Engineer: The target is a DNA ligase D 3'-phosphoesterase domain-containing protein: MDGEDDGLRDYHGKRDFGRTGEPAGPGAPGEGGAPGGDGPPRFVVQIHDASTLHFDFRLQVADVLKSWSVPKGPSADPRDKRLAVPTEDHPLEYEEFEGVIPAGEYGGGTVIVWDHGTYEPLSHDRRGRPVDFAESLAHGHARFRLHGAKLRGEYALTRFRGGPDGDAGADAAWLLVKTAGGGRGHGTPDPRRARSARTGRTLARVAAEHGEE

The starting binder is a nanobody, numbered sequentially: QVQLVESGGGSVQAGGSLRLSCAASGNTRNIDLMGWFRQAPGKEREGVAALKVIIEIAYYADSVKGRFTVSLDNAKNTVYLQMNSLKPEDTALYYCAADWGYDDDGLLKPEQYDYWGQGTQVTVSA

Structure prediction before any mutation:
């Protein structure tokens, strides 16, 4: 049954959806699939207070959110080159997830949607024609413009270590870099004080509302 | 739309150093890759080094690793090739090249690049 939707296999294999509030997405046992949208592709940046406080950067590509852990978070300062480590694909519905993942579960901790919005693929071939965005990522270099509440302007994700044919023993690693334009921004805000673009809540507020009182 | 001008070539004794420059002008905003190539008489043009401009990380042909270094001055849209410990086999016409996109497998392949400079001669005597 699940062979055709294998893009979320790793996501499903790591989680017990009876124990977390995380969306299961298509292909999970007992869950219906969400229909694909045909609007502009979406992005999300989540802050995750887990064993290590970090940001997650996700881009909609086809029916999944391609995902990277960005420990220091995306930066609006073009001089910052932020490590982005690929992680498993997520279902599209994960864009809206805010909440607490229980201790003991994979990724246990508090999550807020720090930023979200649409994006425009900007990668072009050597003749200036648009390149399929999934192919740009497979080639290790993708440019895009973000239209978020916090992040705006042009960014690039560029692999610098590893890849499909990477060196033996090297894990894939990318850099996320602001390249041009957009609104105001200087570096990355303090994740402890940052507010959700979806709800206005901080990590502390979301944790408090969940409450183990 | 993009013009590339190399400079800094010349003659040097083996063991010496030279620094090549490549100034880019025109519509340079979308240049993602810059490369250095060389062509000795009777040989095919070969890749020497490449720079992923946005992340400023360079990649080198095995024959030059440890001796050549690429650097970038973004304010001047200029890429440099510092060539140390030069050998007679480094003698060649050196070209700067640039491209708007790339495939990681093609960084040192001339077919990857659309924009080329005119070349600057480097001659290394024994």
């Amino acid at each position: 049954m699940d062979g055709e939707d294998d893009g979320l296999r790793d996501y499903h294999g790591k989680r017990d959806f009876g124990r977390t509030g995380e969306p299961a997405g298509p292909g999970a046992p007992g869950e219906g699939g969400a229909p694909g949208g045909d609007g502009p592709p979406r992005f999300v940046v989540q802050i995750h207070d887990a064993s290590t406080l970090h940001f997650d950067f996700r881009l909609q590509v086809a029916d999944v959110l391609k995902s990277w852990s960005v420990p220091k978070g995306p930066s609006a300062d073009p001089r910052d080159k932020r490590l982005a480590v690929p992680t498993e694909d997520h279902p599209l519905e994960y864009e809206e997830f805010e909440g607490v993942i229980p201790a003991g579960e994979y990724g246990g901790g508090t999550v807020i949607v720090w930023d979200h919005g649409t994006y425009e693929p900007l990668s072009h071939d050597r003749r200036g024609r648009p390149v399929d965005f999934a192919e740009s990522l497979a080639h290790g270099h993708a440019r895009f413009r973000l239209h978020g509440a916090k992040l705006r302007g042009e960014y690039a994700l560029t692999r610098f270590r590893g890849g499909p044919d990477g060196d033996a023993g090297a894990d894939a690693a990318w850099l996320l870099v602001k390249t041009a334009g957009g609104g105001r921004g200087h570096g990355t805000p303090d994740p402890r004080r940052a507010r959700s673009a979806r709800t206005g809540r901080t990590l502390a507020r979301v944790a408090a509302e969940h409450g183990e009182e | 739309q993009v013009q590339l001008v190399e400079s800094g070539g010349g003659s040097v004794q083996a063991g010496g150093s030279l620094r090549l420059s490549c100034a880019a002008s025109g519509n340079t905003r979308n240049i993602d890759l810059m490369g250095w190539f060389r062509q000795a008489p009777g040989k095919e043009r070969e890749g020497v080094a490449a720079l992923k401009v946005i992340i400023e990380i360079a990649y080198y042909a095995d024959s030059v690793k440890g001796r050549f270094t690429v650097s970038l001055d973004n304010a001047k849209n200029t890429v440099y090739l510092q060539m140390n410990s030069l050998k007679p086999e480094d003698t060649a016409l050196y070209y700067c090249a640039a491209d708007w996109g790339y495939d990681d497998d093609g960084l040192l392949k001339p077919e990857q690049y659309d924009y080329w400079g005119q070349g600057t001669q480097v001659t290394v005597s024994a």

Analyst: All structures and binding outcomes here are computed predictions, not experimental measurements.

Engineer: The first candidate is Asp104Gln, in the binder's CDR3. Asp104 shares a backbone hydrogen bond with target His139 and a salt bridge with target Arg159. Is this a gain, a loss or neutral for binding?

Analyst: A predicted loss. The binder can no longer be placed reliably on the target. Glutamine is uncharged, so giving up the salt bridge is the likely cost.

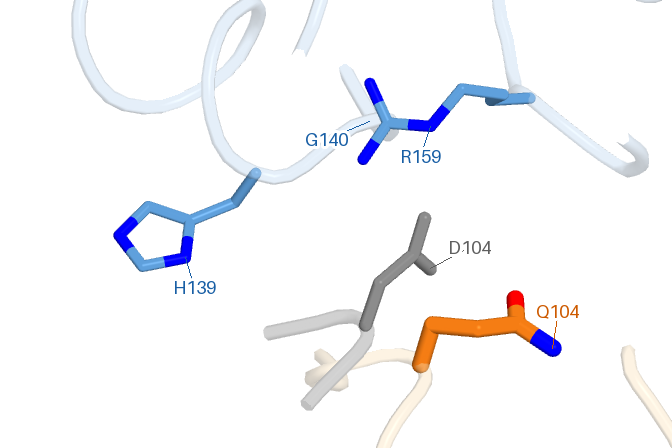
Asp104Gln, with the old side chain in gray, the new one in orange, and target His139, Gly140 and Arg159 in blue. Each close-up shows one of several predicted models, with close polar atoms joined by dashes; the text follows the consensus of the predictions, so the two can differ.

Engineer: Tyr102 in CDR3 rests against target His141 and hydrogen-bonds to it. True or false: Tyr102Glu weakens binding.

Analyst: True, predicted binding is far weaker, and no dependable bound arrangement emerges. A flexible, charged side chain probably cannot stand in for the flat ring against the histidine.

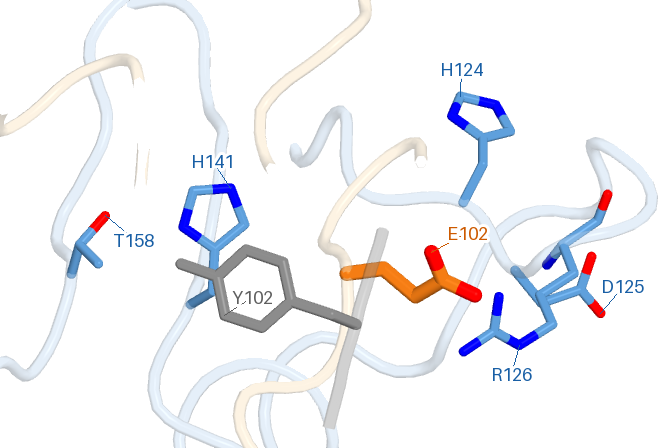
Tyr102Glu, with target residues including Asp125, His141 and Thr158.

Engineer: Asn30 in CDR1 hydrogen-bonds to target Arg143. Assume Asn30Trp is introduced. Is binding predicted to drop?

Analyst: No, it is predicted to stay about level, so Asn30 remains. Tryptophan lies against target Leu122, His124 and Arg143, and that broader contact may just offset the lost hydrogen bond.

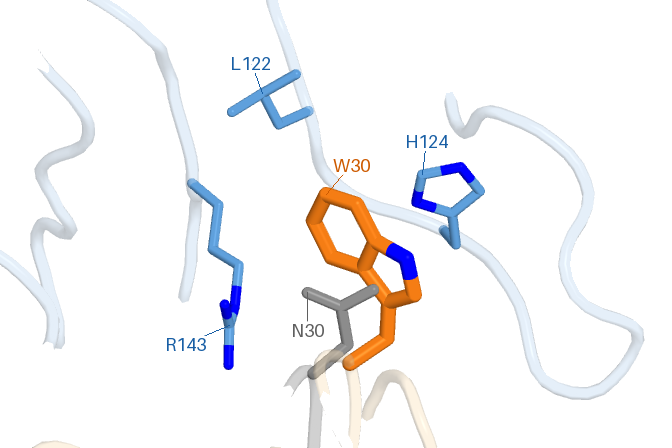
Asn30Trp, with target Leu122, His124 and Arg143.

Engineer: Back to the binder's Tyr102 and its contact with target His141. Does Tyr102His reduce affinity?

Analyst: No, computed affinity hardly moves, and the tyrosine stays. The contacts with His141 give way to a hydrogen bond from the new residue's backbone to target His139. That bond, or keeping an aromatic ring, may explain why histidine fares better than glutamate.

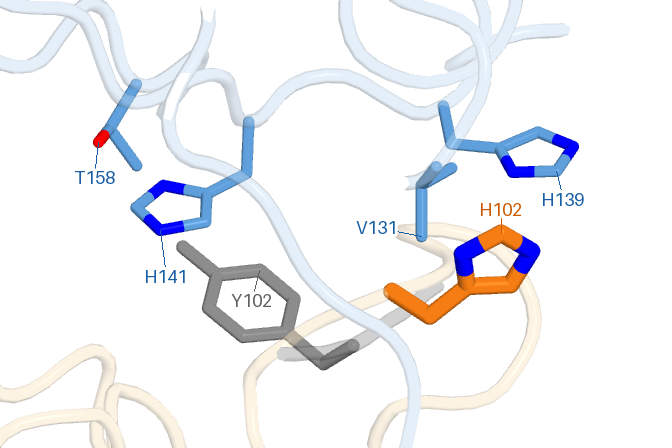
Tyr102His, with target Val131, His139, His141 and Thr158.

Engineer: Gln112 in CDR3 only grazes target Arg126. Is the Gln112Trp candidate worse at binding than the parent sequence?

Analyst: No, it is predicted to be roughly equivalent, and is not kept. Tryptophan settles against Arg126, but extra contact from this position apparently adds little.

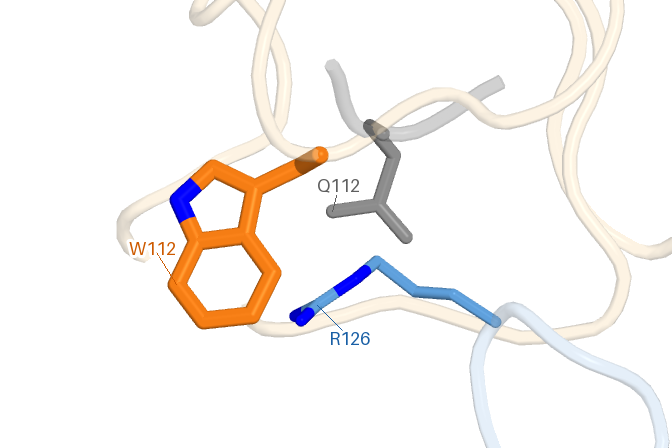
Gln112Trp, with target Arg126.

Engineer: Ile55 in CDR2 nestles against target Thr158 and Leu175. Would you label Ile55Val a gain, a loss or neutral?

Analyst: A loss in modelled binding, with no trustworthy placement of the binder. Valine is also branched and nonpolar but has one carbon fewer, which suggests this patch needs isoleucine's reach.

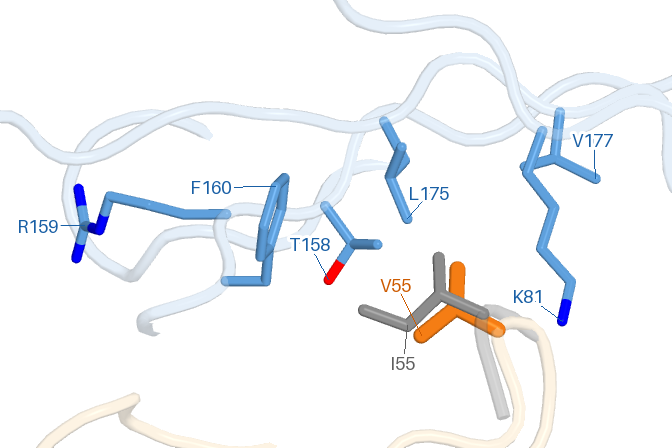
Ile55Val, with target residues including Thr158, Phe160 and Leu175.

Engineer: Arg29 in CDR1 makes only glancing contact with target Arg143. True or false: Arg29Leu makes a weaker binder.

Analyst: False; predicted binding barely shifts, and Arg29 stays. Leucine's contact with Arg143 is just as marginal, so neither side chain seems to contribute much.

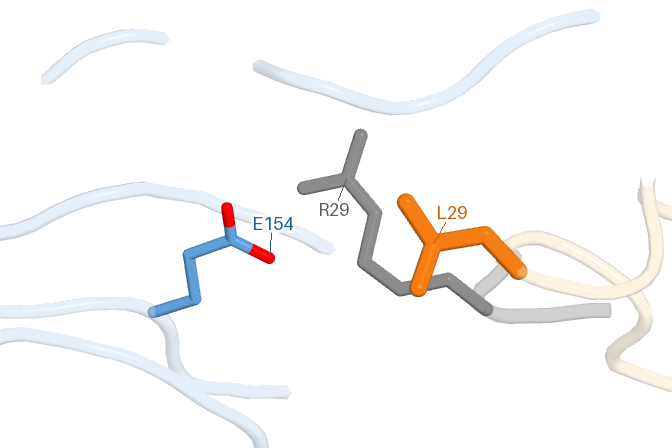
Arg29Leu, with target Glu154.

Engineer: Asp32 in CDR1 sits against target His141, hydrogen-bonds to it, and forms a salt bridge with target Arg143. With Asp32Ala, is binding predicted to drop?

Analyst: Yes, it is predicted to drop sharply, and the bound position becomes uncertain. Alanine's methyl group can supply neither the hydrogen bond nor the charge, so the edit probably removes a polar anchor.

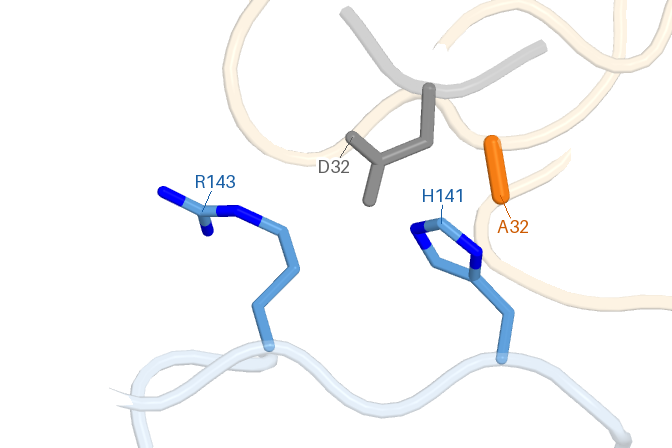
Asp32Ala, with target His141 and Arg143.

Engineer: Asp99 in CDR3 just brushes target Arg126. Does Asp99Asn reduce affinity?

Analyst: No, it greatly raises predicted affinity, and this candidate becomes the parent sequence. Asn99 makes fuller contact with Arg126, though that alone hardly explains so large a gain. The aspartate has no salt bridge to lose, and a neutral amide may be easier to bury or may suit the loop's shape better.

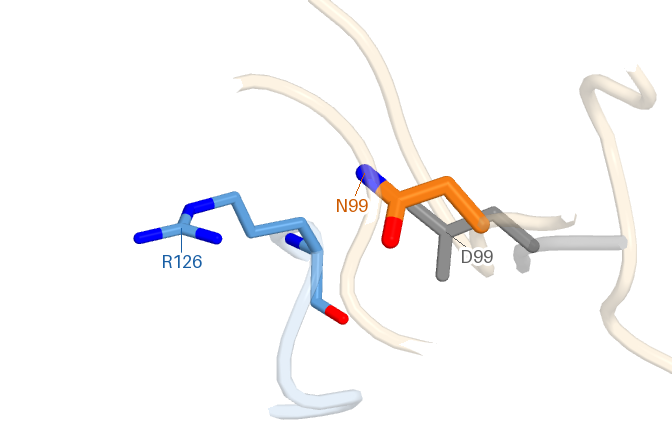
Asp99Asn, with target Arg126.

Engineer: Leu107 in CDR3 lightly touches target Asp165. Is Leu107Arg worse at binding than the new parent sequence?

Analyst: Yes, it is predicted to be worse. Despite the nearby acid, arginine finds no lasting partner on the target, and the binder's Asn99 loses its contact with target Arg126. The leucine may be helping to hold the loop in shape.

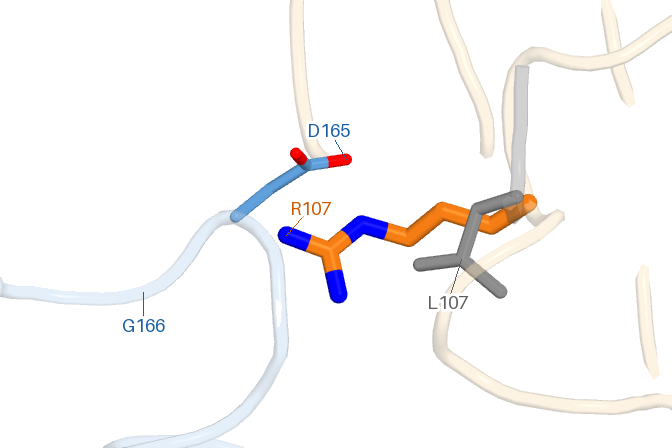
Leu107Arg, with target Asp165 and Gly166.

Engineer: The binder's Tyr102 still leans on target His141 and hydrogen-bonds to it. Is Tyr102Phe a gain, a loss or neutral?

Analyst: A predicted gain, and it joins Asp99Asn in the parent sequence. Phenylalanine stays against His141 without the hydrogen bond. Elsewhere, the backbone of binder Arg29 gains a hydrogen bond to target Arg143, while binder Asn99 comes off target Arg126. Alongside the glutamate and histidine results, this suggests that a ring matters here, a nonpolar one suits best, and the hydroxyl is dispensable.

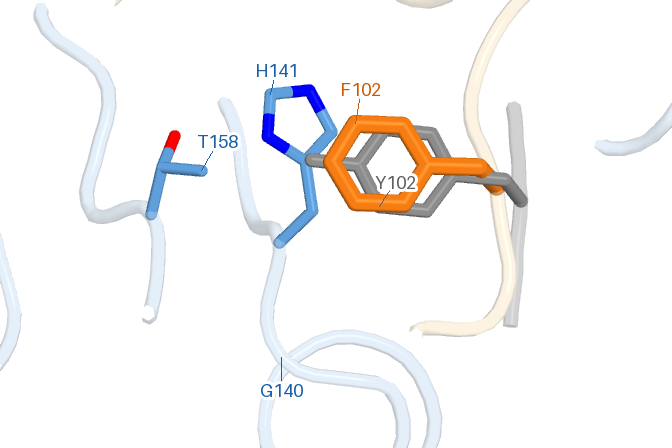
Tyr102Phe, with target Gly140, His141 and Thr158.

Engineer: Tyr113 in CDR3 has no persistent contact with the target. True or false: Tyr113Thr weakens binding.

Analyst: True, modelled binding is far weaker, with no convincing bound arrangement. Target contacts do not explain this. The large ring may brace CDR3 from within the nanobody, in a way that threonine cannot.

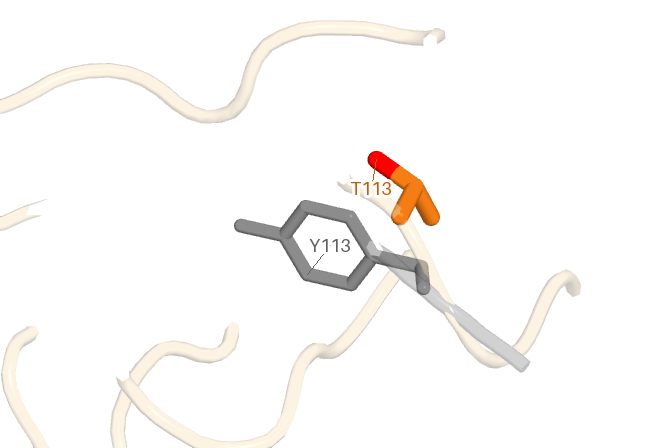
Tyr113Thr, with no target residue close enough to be drawn.

Engineer: The binder's Asp104 retains its backbone hydrogen bond with target His139 and its salt bridge with target Arg159. Suppose Asp104Ser is introduced. Is binding expected to fall?

Analyst: Yes, it is expected to fall steeply. Serine keeps the backbone bond and adds a side-chain hydrogen bond to the backbone of His139, and binder Asn99 returns to target Arg126, but the salt bridge is gone. Since neutral glutamine also loses ground, the negative charge is probably what counts.

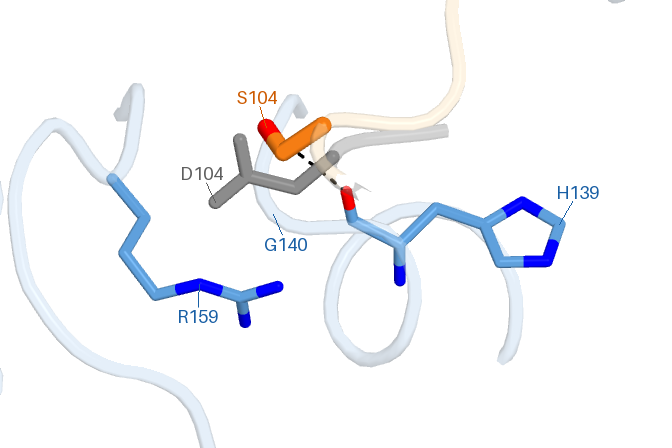
Asp104Ser, with target His139, Gly140 and Arg159.

Engineer: In the parent sequence, Trp100 in CDR3 only skims target His124, Asp125, Arg126 and Gly128. Does Trp100Tyr reduce affinity?

Analyst: No, it raises computed affinity, and the edit is carried forward. The backbone of Tyr100 hydrogen-bonds to target His124 and to the backbone of target Arg126, and the residue lies along Arg126, Arg127 and Gly128. The smaller ring probably lets the two loops draw closer. Binder Asn99 also regains its contact with Arg126, while binder Asn30 rests on target Arg143 and hydrogen-bonds to it in place of binder Arg29.

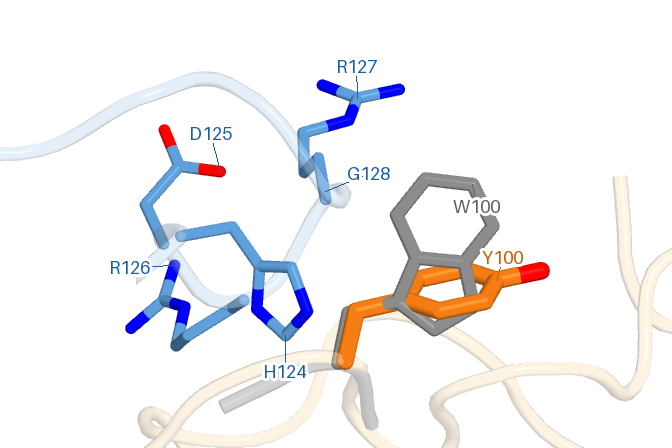
Trp100Tyr, with the target stretch from His124 to Gly128.

Engineer: Glu56 in CDR2 lies against target Lys81. Is Glu56Asp worse at binding than the parent sequence?

Analyst: No, the two are predicted to be about equal, so Glu56 stays. The shorter aspartate scarcely reaches Lys81, suggesting that close contact there matters little, at least when the charge is kept.

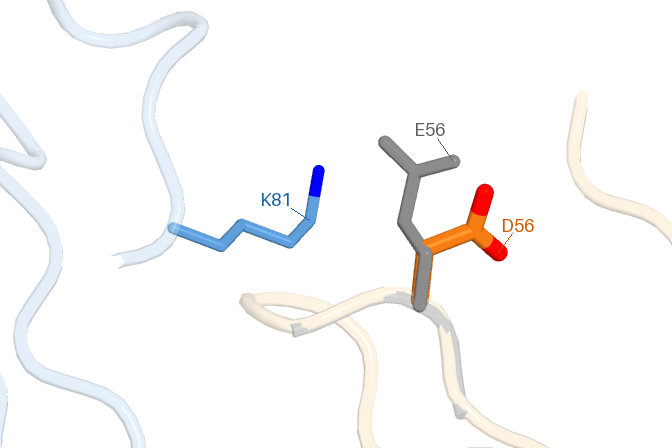
Glu56Asp, with target Lys81.

Engineer: Which design comes out best overall?

Analyst: The one carrying Asp99Asn, Trp100Tyr and Tyr102Phe. It has a confidently modelled interface and is predicted to bind far better than the starting design: QVQLVESGGGSVQAGGSLRLSCAASGNTRNIDLMGWFRQAPGKEREGVAALKVIIEIAYYADSVKGRFTVSLDNAKNTVYLQMNSLKPEDTALYYCAANYGFDDDGLLKPEQYDYWGQGTQVTVSA

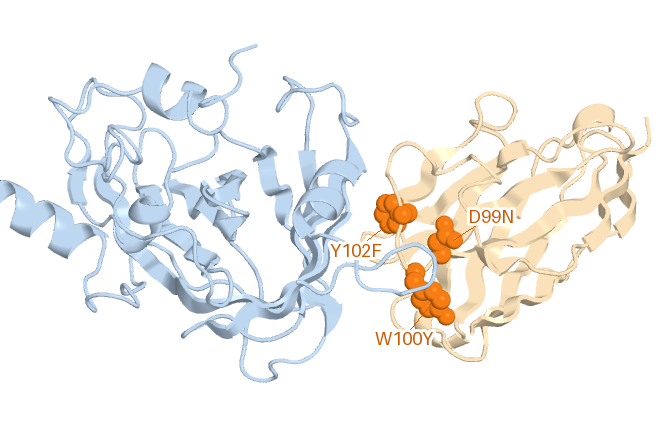
The final complex, with the target in pale blue, the binder in pale orange, and the side chains changed by Asp99Asn, Trp100Tyr and Tyr102Phe as orange spheres.

Engineer: What does this target want from a binder?

Analyst: The predictions favor acidic side chains where they form salt bridges: binder Asp32 with target Arg143, and binder Asp104 with target Arg159. Merely being near an arginine is not enough, since neutral asparagine does much better at binder position 99, beside target Arg126.

They also favor well-fitted rings in CDR3, with tyrosine at 100 along the target loop from His124 to Gly128, and phenylalanine at 102 against target His141. In CDR2, Ile54, Ile55 and Ile57 cover a largely nonpolar target surface that includes Ala156, Phe160, Leu175 and Val177, although only Ile55 is probed by an edit.

The predictions argue against neutralizing binder positions 32 or 104, putting glutamate at 102, or shortening Ile55. They give no reward for tryptophan's bulk at 30 or 112. And they favor keeping the binder's Leu107 and Tyr113, which have little or no contact with the target but may support the loop that binds it.